Building a Minibinder against Chorismate Mutase

The target is chorismate mutase from a member of the Myxococcota; the enzyme converts chorismate to prephenate on the route to aromatic amino acids. The binder covers a surface made from a proline- and methionine-bearing loop, the start of the helix that follows it, and one face of a later helix rich in acidic residues. It is therefore a mixed surface: greasy in places, charged in others, with exposed backbone along the loop.

The binder is a 90-residue minibinder built from helices. Structures and outcomes here are all computed, not measured: each verdict reflects how a structure prediction model scored the variant's interface.

Target sequence: MSADEALADFRREIDSIDEQLVDALSRRLALCARVGVFKRERGIPMMQPHRVEEVKRRCAQLGADKGLSEPFVYEIYSLIIDHACRLEDEIIDAKED

Starting design: GDAELRRLEELVLRRSYRLYLVAKDPERYGLSREDARVLVRLIEIMDEGVRRGLTPEEIVRAMAREYSAEEIERIAAEASRLYKADRARR

Structure prediction before any mutation:
């Protein structure tokens, strides 16, 4: 197998993993949107800083258990959660007209 | 009154993500330092109330013990307005 053929195989494997990552993110955001609607209907505070921190720390530990850097996973989940919160705010607010 | 407390739930608890962002960077959004200090305190009361298992009504009552409902409403509405204005510029 040539180096070019081996690299193409690696790229196909990486592409498959990327598809799984994007799919999981999509499912997570959809669930977060449903949670946001539930909170609004019940009057529960949309932003809960201590809970957000707990989730980030928990996910960073899960990553560490799998050999990933804790600060790396913490930063990934900071981006994921910030985006989820922004979408929830925009979606809920938009339904008020 | 009950209508007043329900209005605080709507303005603060249900919109707390945007208020939290404004509280973290008031200069970016144009909120005064004095109003920002109140907003930070409101977020603290809210988050502590969640940790204690307080109901939404109990949380806004806790806020109302420290600030008038009028002041809370003014600051929350202004912070939301500034948040939306910032988003429109992007």
């Amino acid at each position: 197998m040539s180096a070019d053929e081996a690299l193409a195989d690696f790229r196909r494997e990486i592409d498959s993993i990327d598809e799984q990552l994007v799919d999981a993110l999509s499912r997570r955001l959809a669930l977060c949107a449903r949670v946001g609607v539930f909170k609004r209907e019940r009057g529960i505070p949309m932003m809960q800083p201590h809970r957000v921190e707990e989730v980030k720390r928990r996910c960073a530990q899960l990553g560490a258990d799998k050999g990933l850097s804790e600060p790396f996973v913490y930063e990934i989940y900071s981006l994921i959660i910030d985006h989820a919160c922004r979408l929830e705010d925009e979606i809920i607010d938009a339904k008020e007209d | 009154g009950d209508a007043e407390l329900r209005r605080l739930e709507e303005l603060v608890l249900r919109r707390s993500y945007r208020l939290y962002l404004v509280a973290k960077d008031p200069e970016r959004y144009g909120l005064s330092r004095e109003d920002a200090r109140v907003l930070v305190r409101l977020i603290e009361i809210m988050d502590e109330g969640v940790r204690r298992g307080l109901t939404p009504e109990e949380i806004v009552r806790a806020m109302a013990r420290e600030y008038s409902a009028e002041e809370i409403e003014r600051i929350a509405a202004e912070a939301s307005r500034l948040y939306k204005a910032d988003r429109a510029r992007r």

On the target, the loop runs through G43, P45, M46, M47 and Q48, the next helix brings P49, H50 and V52, and the later helix offers D82, C85, R86, D89, E90, I92 and D93. The binder's helix 1 lies across both regions, helix 2 faces the loop and H50, helix 3 reaches G43 and P45, and helix 4 approaches the acidic residues. Each variant below was made from the current lead, the best design up to that point, which at first is the starting design.

1. The first variant carried E10→M/D47→Q, and it is expected to be a much weaker binder than the current lead. In the lead, the binder's E10, on helix 1, formed a salt bridge with the target's R40, though it also sat near the like-charged E96. D47, on helix 2, lay against P49 and H50, and its side chain hydrogen-bonded to both the backbone and the side chain of H50. The model could not place the variant reliably, so no new contacts can be read. Both mutations removed a negative charge, which may have cost the pairing with R40 in particular, but the two effects cannot be separated. The lead was unchanged.

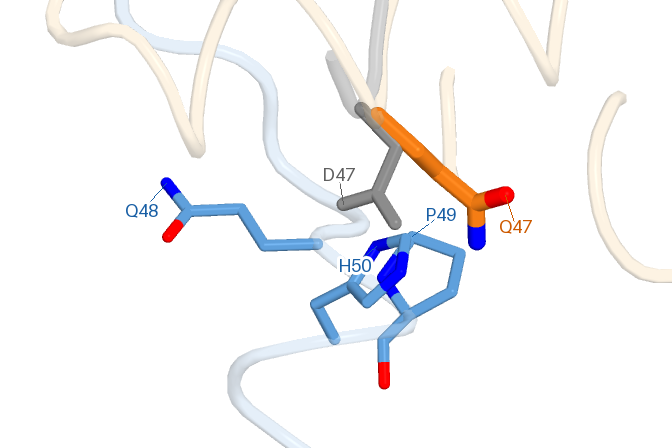
Binder mutation D47→Q laid onto the earlier design's pose, with the old side chain in gray, the new one in orange and target residues Q48, P49 and H50 in blue. Only one of the repeated predictions is pictured each time, with dashes for its possible hydrogen bonds; the text counts only contacts that most of the models share.

2. Next came D47→F/R87→H, a variant also expected to be a much weaker binder. D47 had the contacts with P49 and H50 just described, while R87, on helix 4, formed a salt bridge with the target's E90. Again the predicted complex was too uncertain to show what replaced them. Phenylalanine cannot make side-chain hydrogen bonds, so the loss of D47's polar links to H50 is a plausible part of the cause, though the change at R87 may have contributed. The starting design remained the lead.

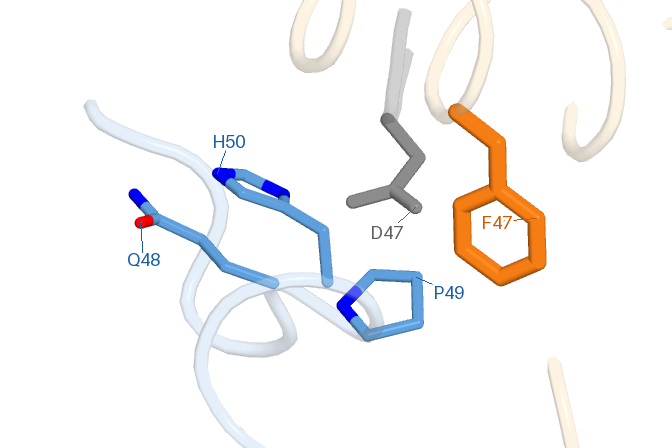
Binder mutation D47→F, shown with target residues Q48, P49 and H50.

3. A single mutation, S16→G, made the third variant, which is expected to be a much weaker binder. S16 sits on helix 1 over the target's loop, where its side chain hydrogen-bonded to the backbone of M46 and M47 and rested against M47. Glycine has no side chain with which to do either. No trustworthy pose emerged for the variant, but since nothing else was changed, the predicted drop belongs to this position, probably through the missing hydroxyl. The mutation was not kept.

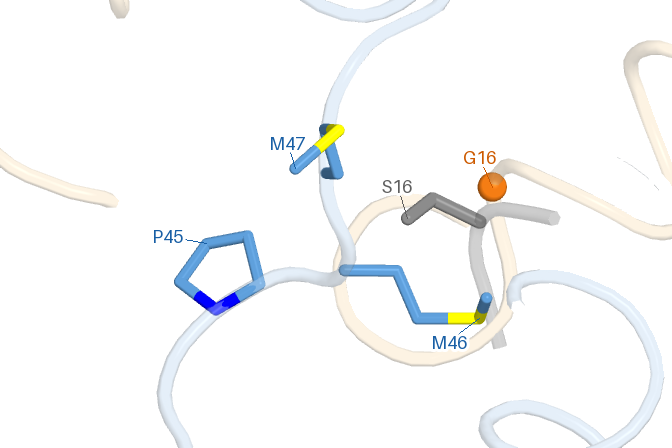
Binder mutation S16→G, shown with target residues P45, M46 and M47.

4. With Y17→A/P56→N, the variant is expected to be a stronger binder than the current lead. On helix 1, Y17 had lain against the target's M47, C85, R86 and D89; the much smaller A17 still touched M47, C85 and D89, and added M46. On helix 3, P56 had rested on G43, whereas the side chain of N56 hydrogen-bonded to G43's backbone. Nearby, the binder's Y20 gained contact with C85, and L21 with D82 and C85, while R14 lost its packing against R40 and K84 its salt bridge with D93. Perhaps the smaller residue at 17 let its neighbors settle closer, but the pair was tested only together. Both mutations were carried forward in the new lead.

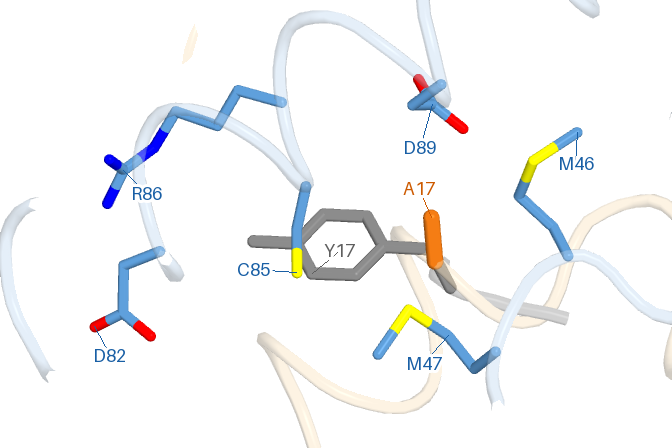
Binder mutation Y17→A, shown with target residues M46, M47, D82, C85, R86 and D89.

5. The variant R51→F is expected to bind about as well as the current lead. R51, on helix 2, had packed against the target's H50; F51 kept no lasting contact with the target. That the prediction hardly moved suggests the arginine's contact with H50 contributed little in this design. The lead kept its arginine.

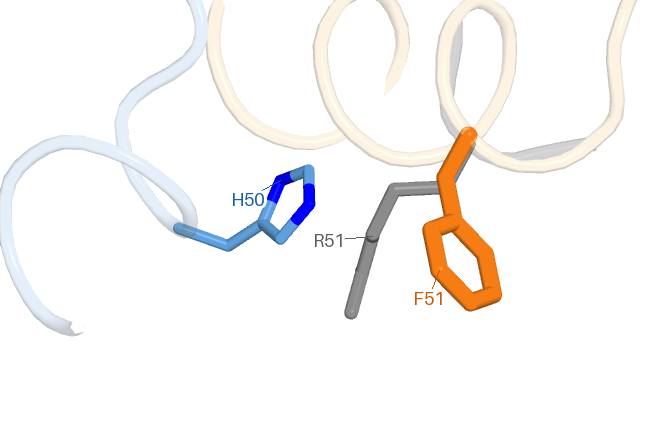
Binder mutation R51→F, shown with target residue H50.

6. Three mutations on helix 1, L13→A/R15→S/L21→W, gave a variant expected to be a much weaker binder. L13 had covered the target's P45, and its backbone had hydrogen-bonded to the backbone of M46; A13 only grazed the loop. R15 had packed against I92 and formed salt bridges with D93 and E96, all absent with S15. W21 stayed against D82 and C85 but no longer reached R86. Although S16 gained contact with the target's M46, A17 and Y20 both lost contact with C85, and A17 also left M46. The lost greasy bulk and positive charge probably both hurt, in shares that cannot be assigned. None of the three was kept.

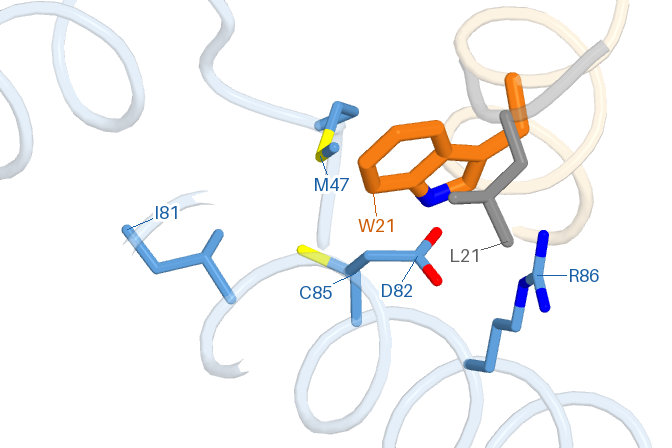
Binder mutation L21→W, shown with target residues M47, I81, D82, C85 and R86.

7. The variant V50→F is expected to be a much weaker binder. V50, on helix 2, had rested on the target's P45, and F50 did so too while also touching Q48. The losses came on helix 1: L13's backbone hydrogen bond with M46 disappeared, as did A17's packing against M46 and M47. The likely reading is that phenylalanine is too bulky here, gaining a local contact at its neighbors' expense. V50 stayed in the lead.

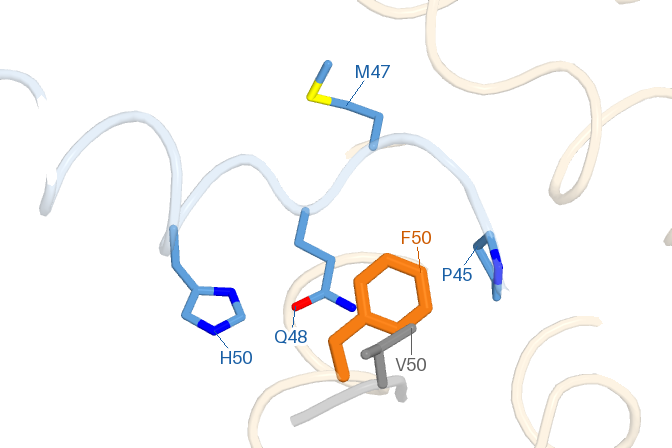
Binder mutation V50→F, shown with target residues P45, M47, Q48 and H50.

8. At the same position, V50→Q produced a variant expected to be a stronger binder than the current lead. Q50 kept the contact with the target's P45 and added packing against Q48, a side-chain hydrogen bond to the backbone of M47 and another hydrogen bond to Q48. The binder's own M46 moved its contact from the target's P45 to P49. A polar side chain probably suits this stretch because it can bond to the loop as well as cover it. V50→Q joined Y17→A and P56→N in the new lead.

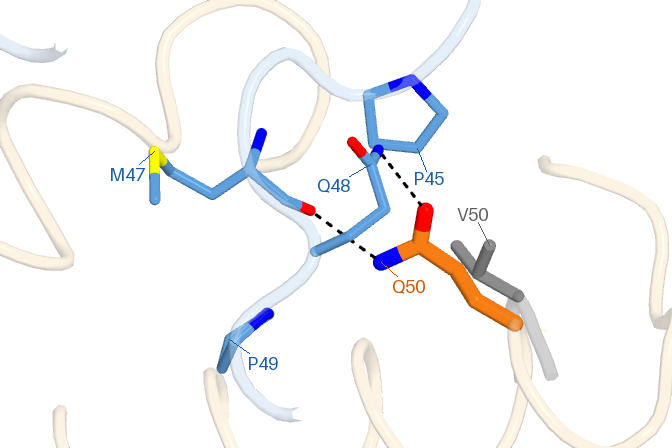
Binder mutation V50→Q, shown with target residues P45, M47, Q48 and P49.

9. R18→K/K84→E gave a variant expected to be a much weaker binder. R18, on helix 1, had packed against the target's D89 and formed salt bridges with D89 and D93; K84, on helix 4, had made only slight contact with D93. The variant's pose was too doubtful to interpret. Glutamate brings a negative charge toward an already acidic patch, which may well be unfavorable, yet the change at R18 cannot be ruled out as the cause. Both original residues were retained.

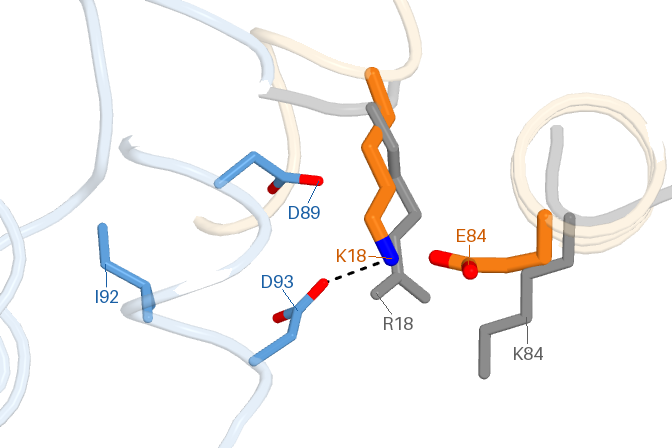
Binder mutations R18→K and K84→E, shown with target residues D89, I92 and D93.

10. The variant R14→A is expected to be a much weaker binder. In the current lead, R14 on helix 1 had only light contact with the target's R40, G43, M46 and I92; A14 still brushed M46 and I92, and the neighboring A17 lost its packing against D89. These are small changes for so large a predicted drop, and the contacts do not fully explain it. As a lone mutation, it nevertheless points to this position. The arginine was kept.

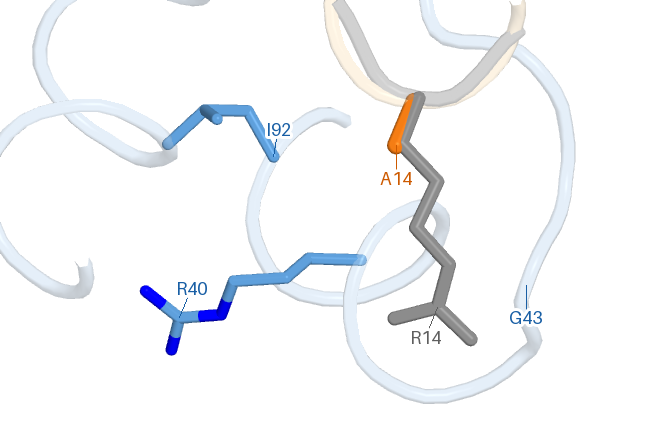
Binder mutation R14→A, shown with target residues R40, G43 and I92.

11. Y20→F/R51→F made a variant expected to be a weaker binder. Y20, on helix 1, had touched the target's M47, P49 and C85; F20 held on to the first two but not C85. F51 took over the arginine's packing against H50, and A17 lost contact with D89. The lost contacts are few, and they do not show which mutation was responsible. The lead stood as before.

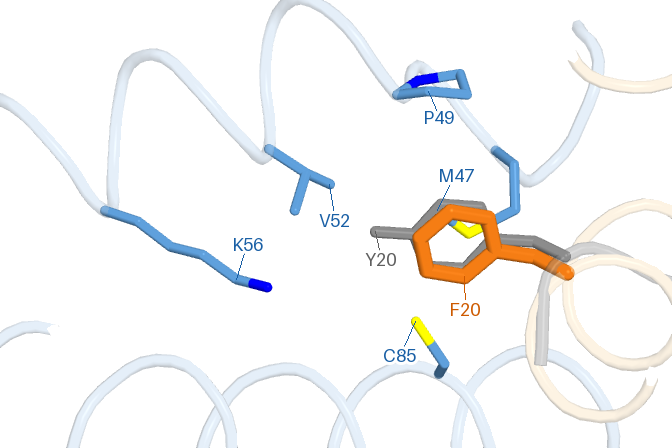
Binder mutation Y20→F, shown with target residues M47, P49, V52, K56 and C85.

12. The variant L13→I/S16→G/D47→S is expected to be a weaker binder. I13 still covered the target's P45 but lost the backbone hydrogen bond with M46. G16 merely skimmed M47, without the serine's side-chain hydrogen bonds to the loop backbone. S47 kept its contact with P49 and its side-chain bond to the backbone of H50, but lost the packing and the hydrogen bond to the H50 side chain. Y20 gained a hydrogen bond to the target's K56, while A17 lost M46, M47 and D89. Fewer polar links to the target probably account for part of the decline, with no single mutation to blame. None was carried forward.

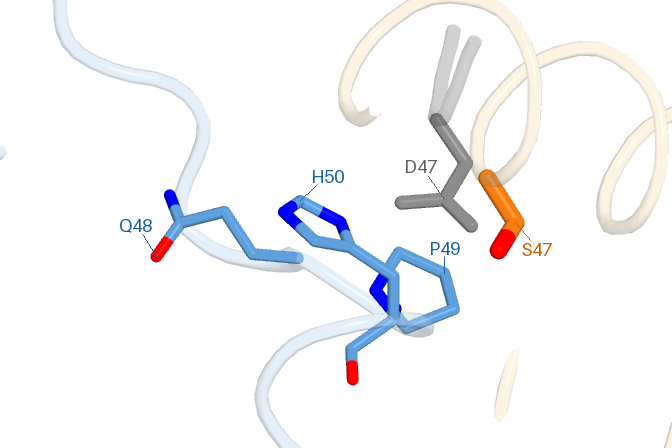
Binder mutation D47→S, shown with target residues Q48, P49 and H50.

13. V40→L/R51→E yielded a variant expected to be a weaker binder. Position 40, on helix 2, had no lasting contact with the target before or after, and E51 packed against H50 just as R51 had. Elsewhere, the binder's M46 gained the target's P45, but A17 lost M46 and D89, and Y20 lost C85. Nothing at the two mutated positions explains the result directly. The lead was left alone.

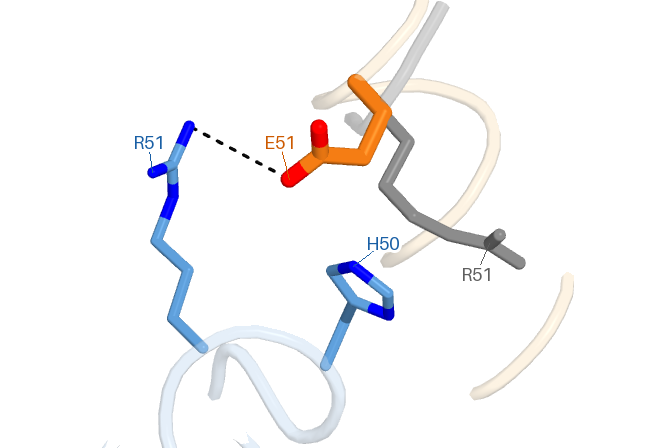
Binder mutation R51→E, shown with the target's H50 and its own R51.

14. Y20→F/K24→Q/K84→A gave a variant expected to be a stronger binder than the current lead. F20 lay against the target's M47, P49 and V52, gaining V52 and giving up C85. K24, on helix 1, had formed a salt bridge with D82 while sitting near the like-charged K56; Q24 had no lasting contact. K84's slight touch on D93 vanished with A84. Relief of the repulsion near K56 may have outweighed the lost salt bridge, but the three mutations were never separated. All three entered the new lead.

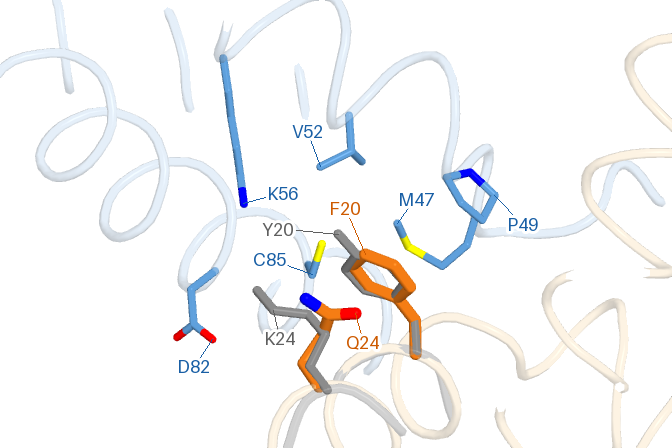
Binder mutations Y20→F and K24→Q, shown with target residues M47, P49, V52, K56, D82 and C85.

15. The variant F20→R/Y29→R is expected to be a much weaker binder. F20 had covered M47, P49 and V52, and Y29, in the loop after helix 1, had hydrogen-bonded to the target's R86. The model gave no dependable arrangement for the replacements. A charged arginine is a poor match for the largely nonpolar surroundings of position 20, which may explain some of the drop, although Y29→R could also matter. Both aromatic residues stayed.

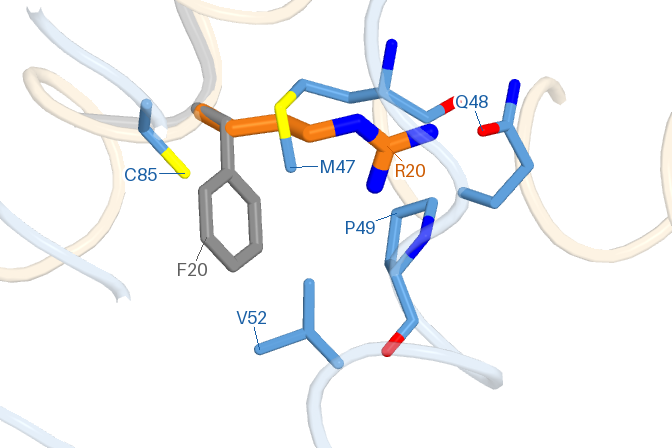
Binder mutation F20→R laid onto the earlier design's pose, with target residues M47, Q48, P49, V52 and C85.

16. S16→D/R87→Y/R90→F made a variant expected to be a much weaker binder. S16 still held the backbone of M46 and M47 through its side chain and packed against M47. R87 had light contact with D89 and E90, and R90, in the loop at the binder's end, sat near the like-charged R86. The new contacts could not be determined with any confidence. Aspartate is larger than serine and negatively charged, so it may not suit the same spot, but the other two mutations leave the cause open. The lead did not change.

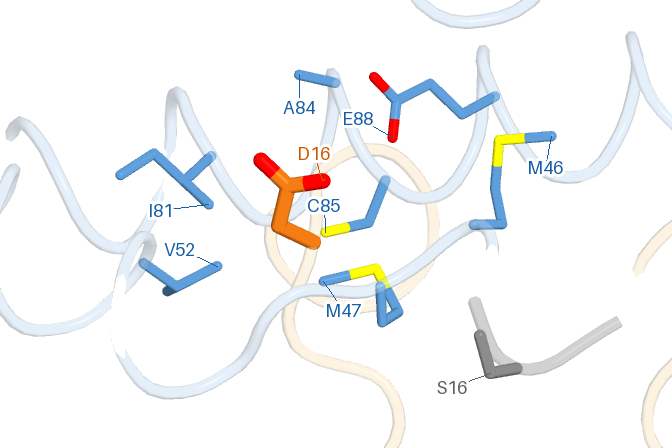
Binder mutation S16→D laid onto the earlier design's pose, with target residues M46, M47, V52, I81, A84, C85 and E88.

The best design overall is thus the variant from paragraph 14. It combines Y17→A, Y20→F, K24→Q, V50→Q, P56→N and K84→A, and is expected to be a much stronger binder than the starting design, with a confidently predicted interface.

Best design: GDAELRRLEELVLRRSARLFLVAQDPERYGLSREDARVLVRLIEIMDEGQRRGLTNEEIVRAMAREYSAEEIERIAAEASRLYAADRARR

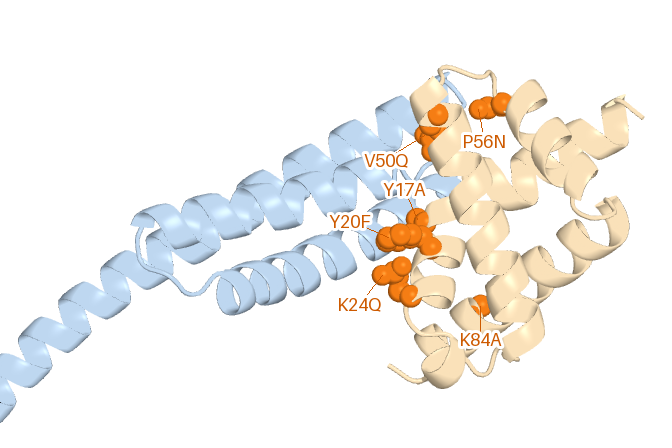
The whole complex, with the target in pale blue, the binder in pale orange and the side chains that differ from the starting design as orange spheres.

What does this target want from a binder? The predictions favor a helix 1 that meets the methionine loop with small and greasy side chains and the acidic helix with positive ones. Position 16 has the clearest demand: serine, small and able to hydrogen-bond to the loop backbone. Glycine alone was predicted to be much worse, and aspartate fared badly in company. Position 14 favors arginine over alanine, for reasons the contacts only partly show. L13 appears useful for covering P45, and R15 and R18 for pairing with acidic residues, but these three were changed only alongside others.

At position 17, alanine came with an improvement, shared with N56 and its bond to G43. Position 20 seems to want an aromatic residue: phenylalanine appeared in one weaker and one stronger combination, and arginine in a much weaker one.

On helix 2, position 50 favors glutamine, which covers P45 and bonds to the loop; valine was predicted to be weaker and phenylalanine much weaker still. D47 is best kept for its links to H50, since glutamine, phenylalanine and serine all appeared in weaker variants, though never alone. Position 51 looks more tolerant, as phenylalanine alone changed little.

The predictions advise against excess bulk at position 50 and charge at position 20. They also urge caution with negative charge facing D89 and D93, a warning that rests on one combined variant. The salt bridges from K24 and K84 seem dispensable, since the best design does without both.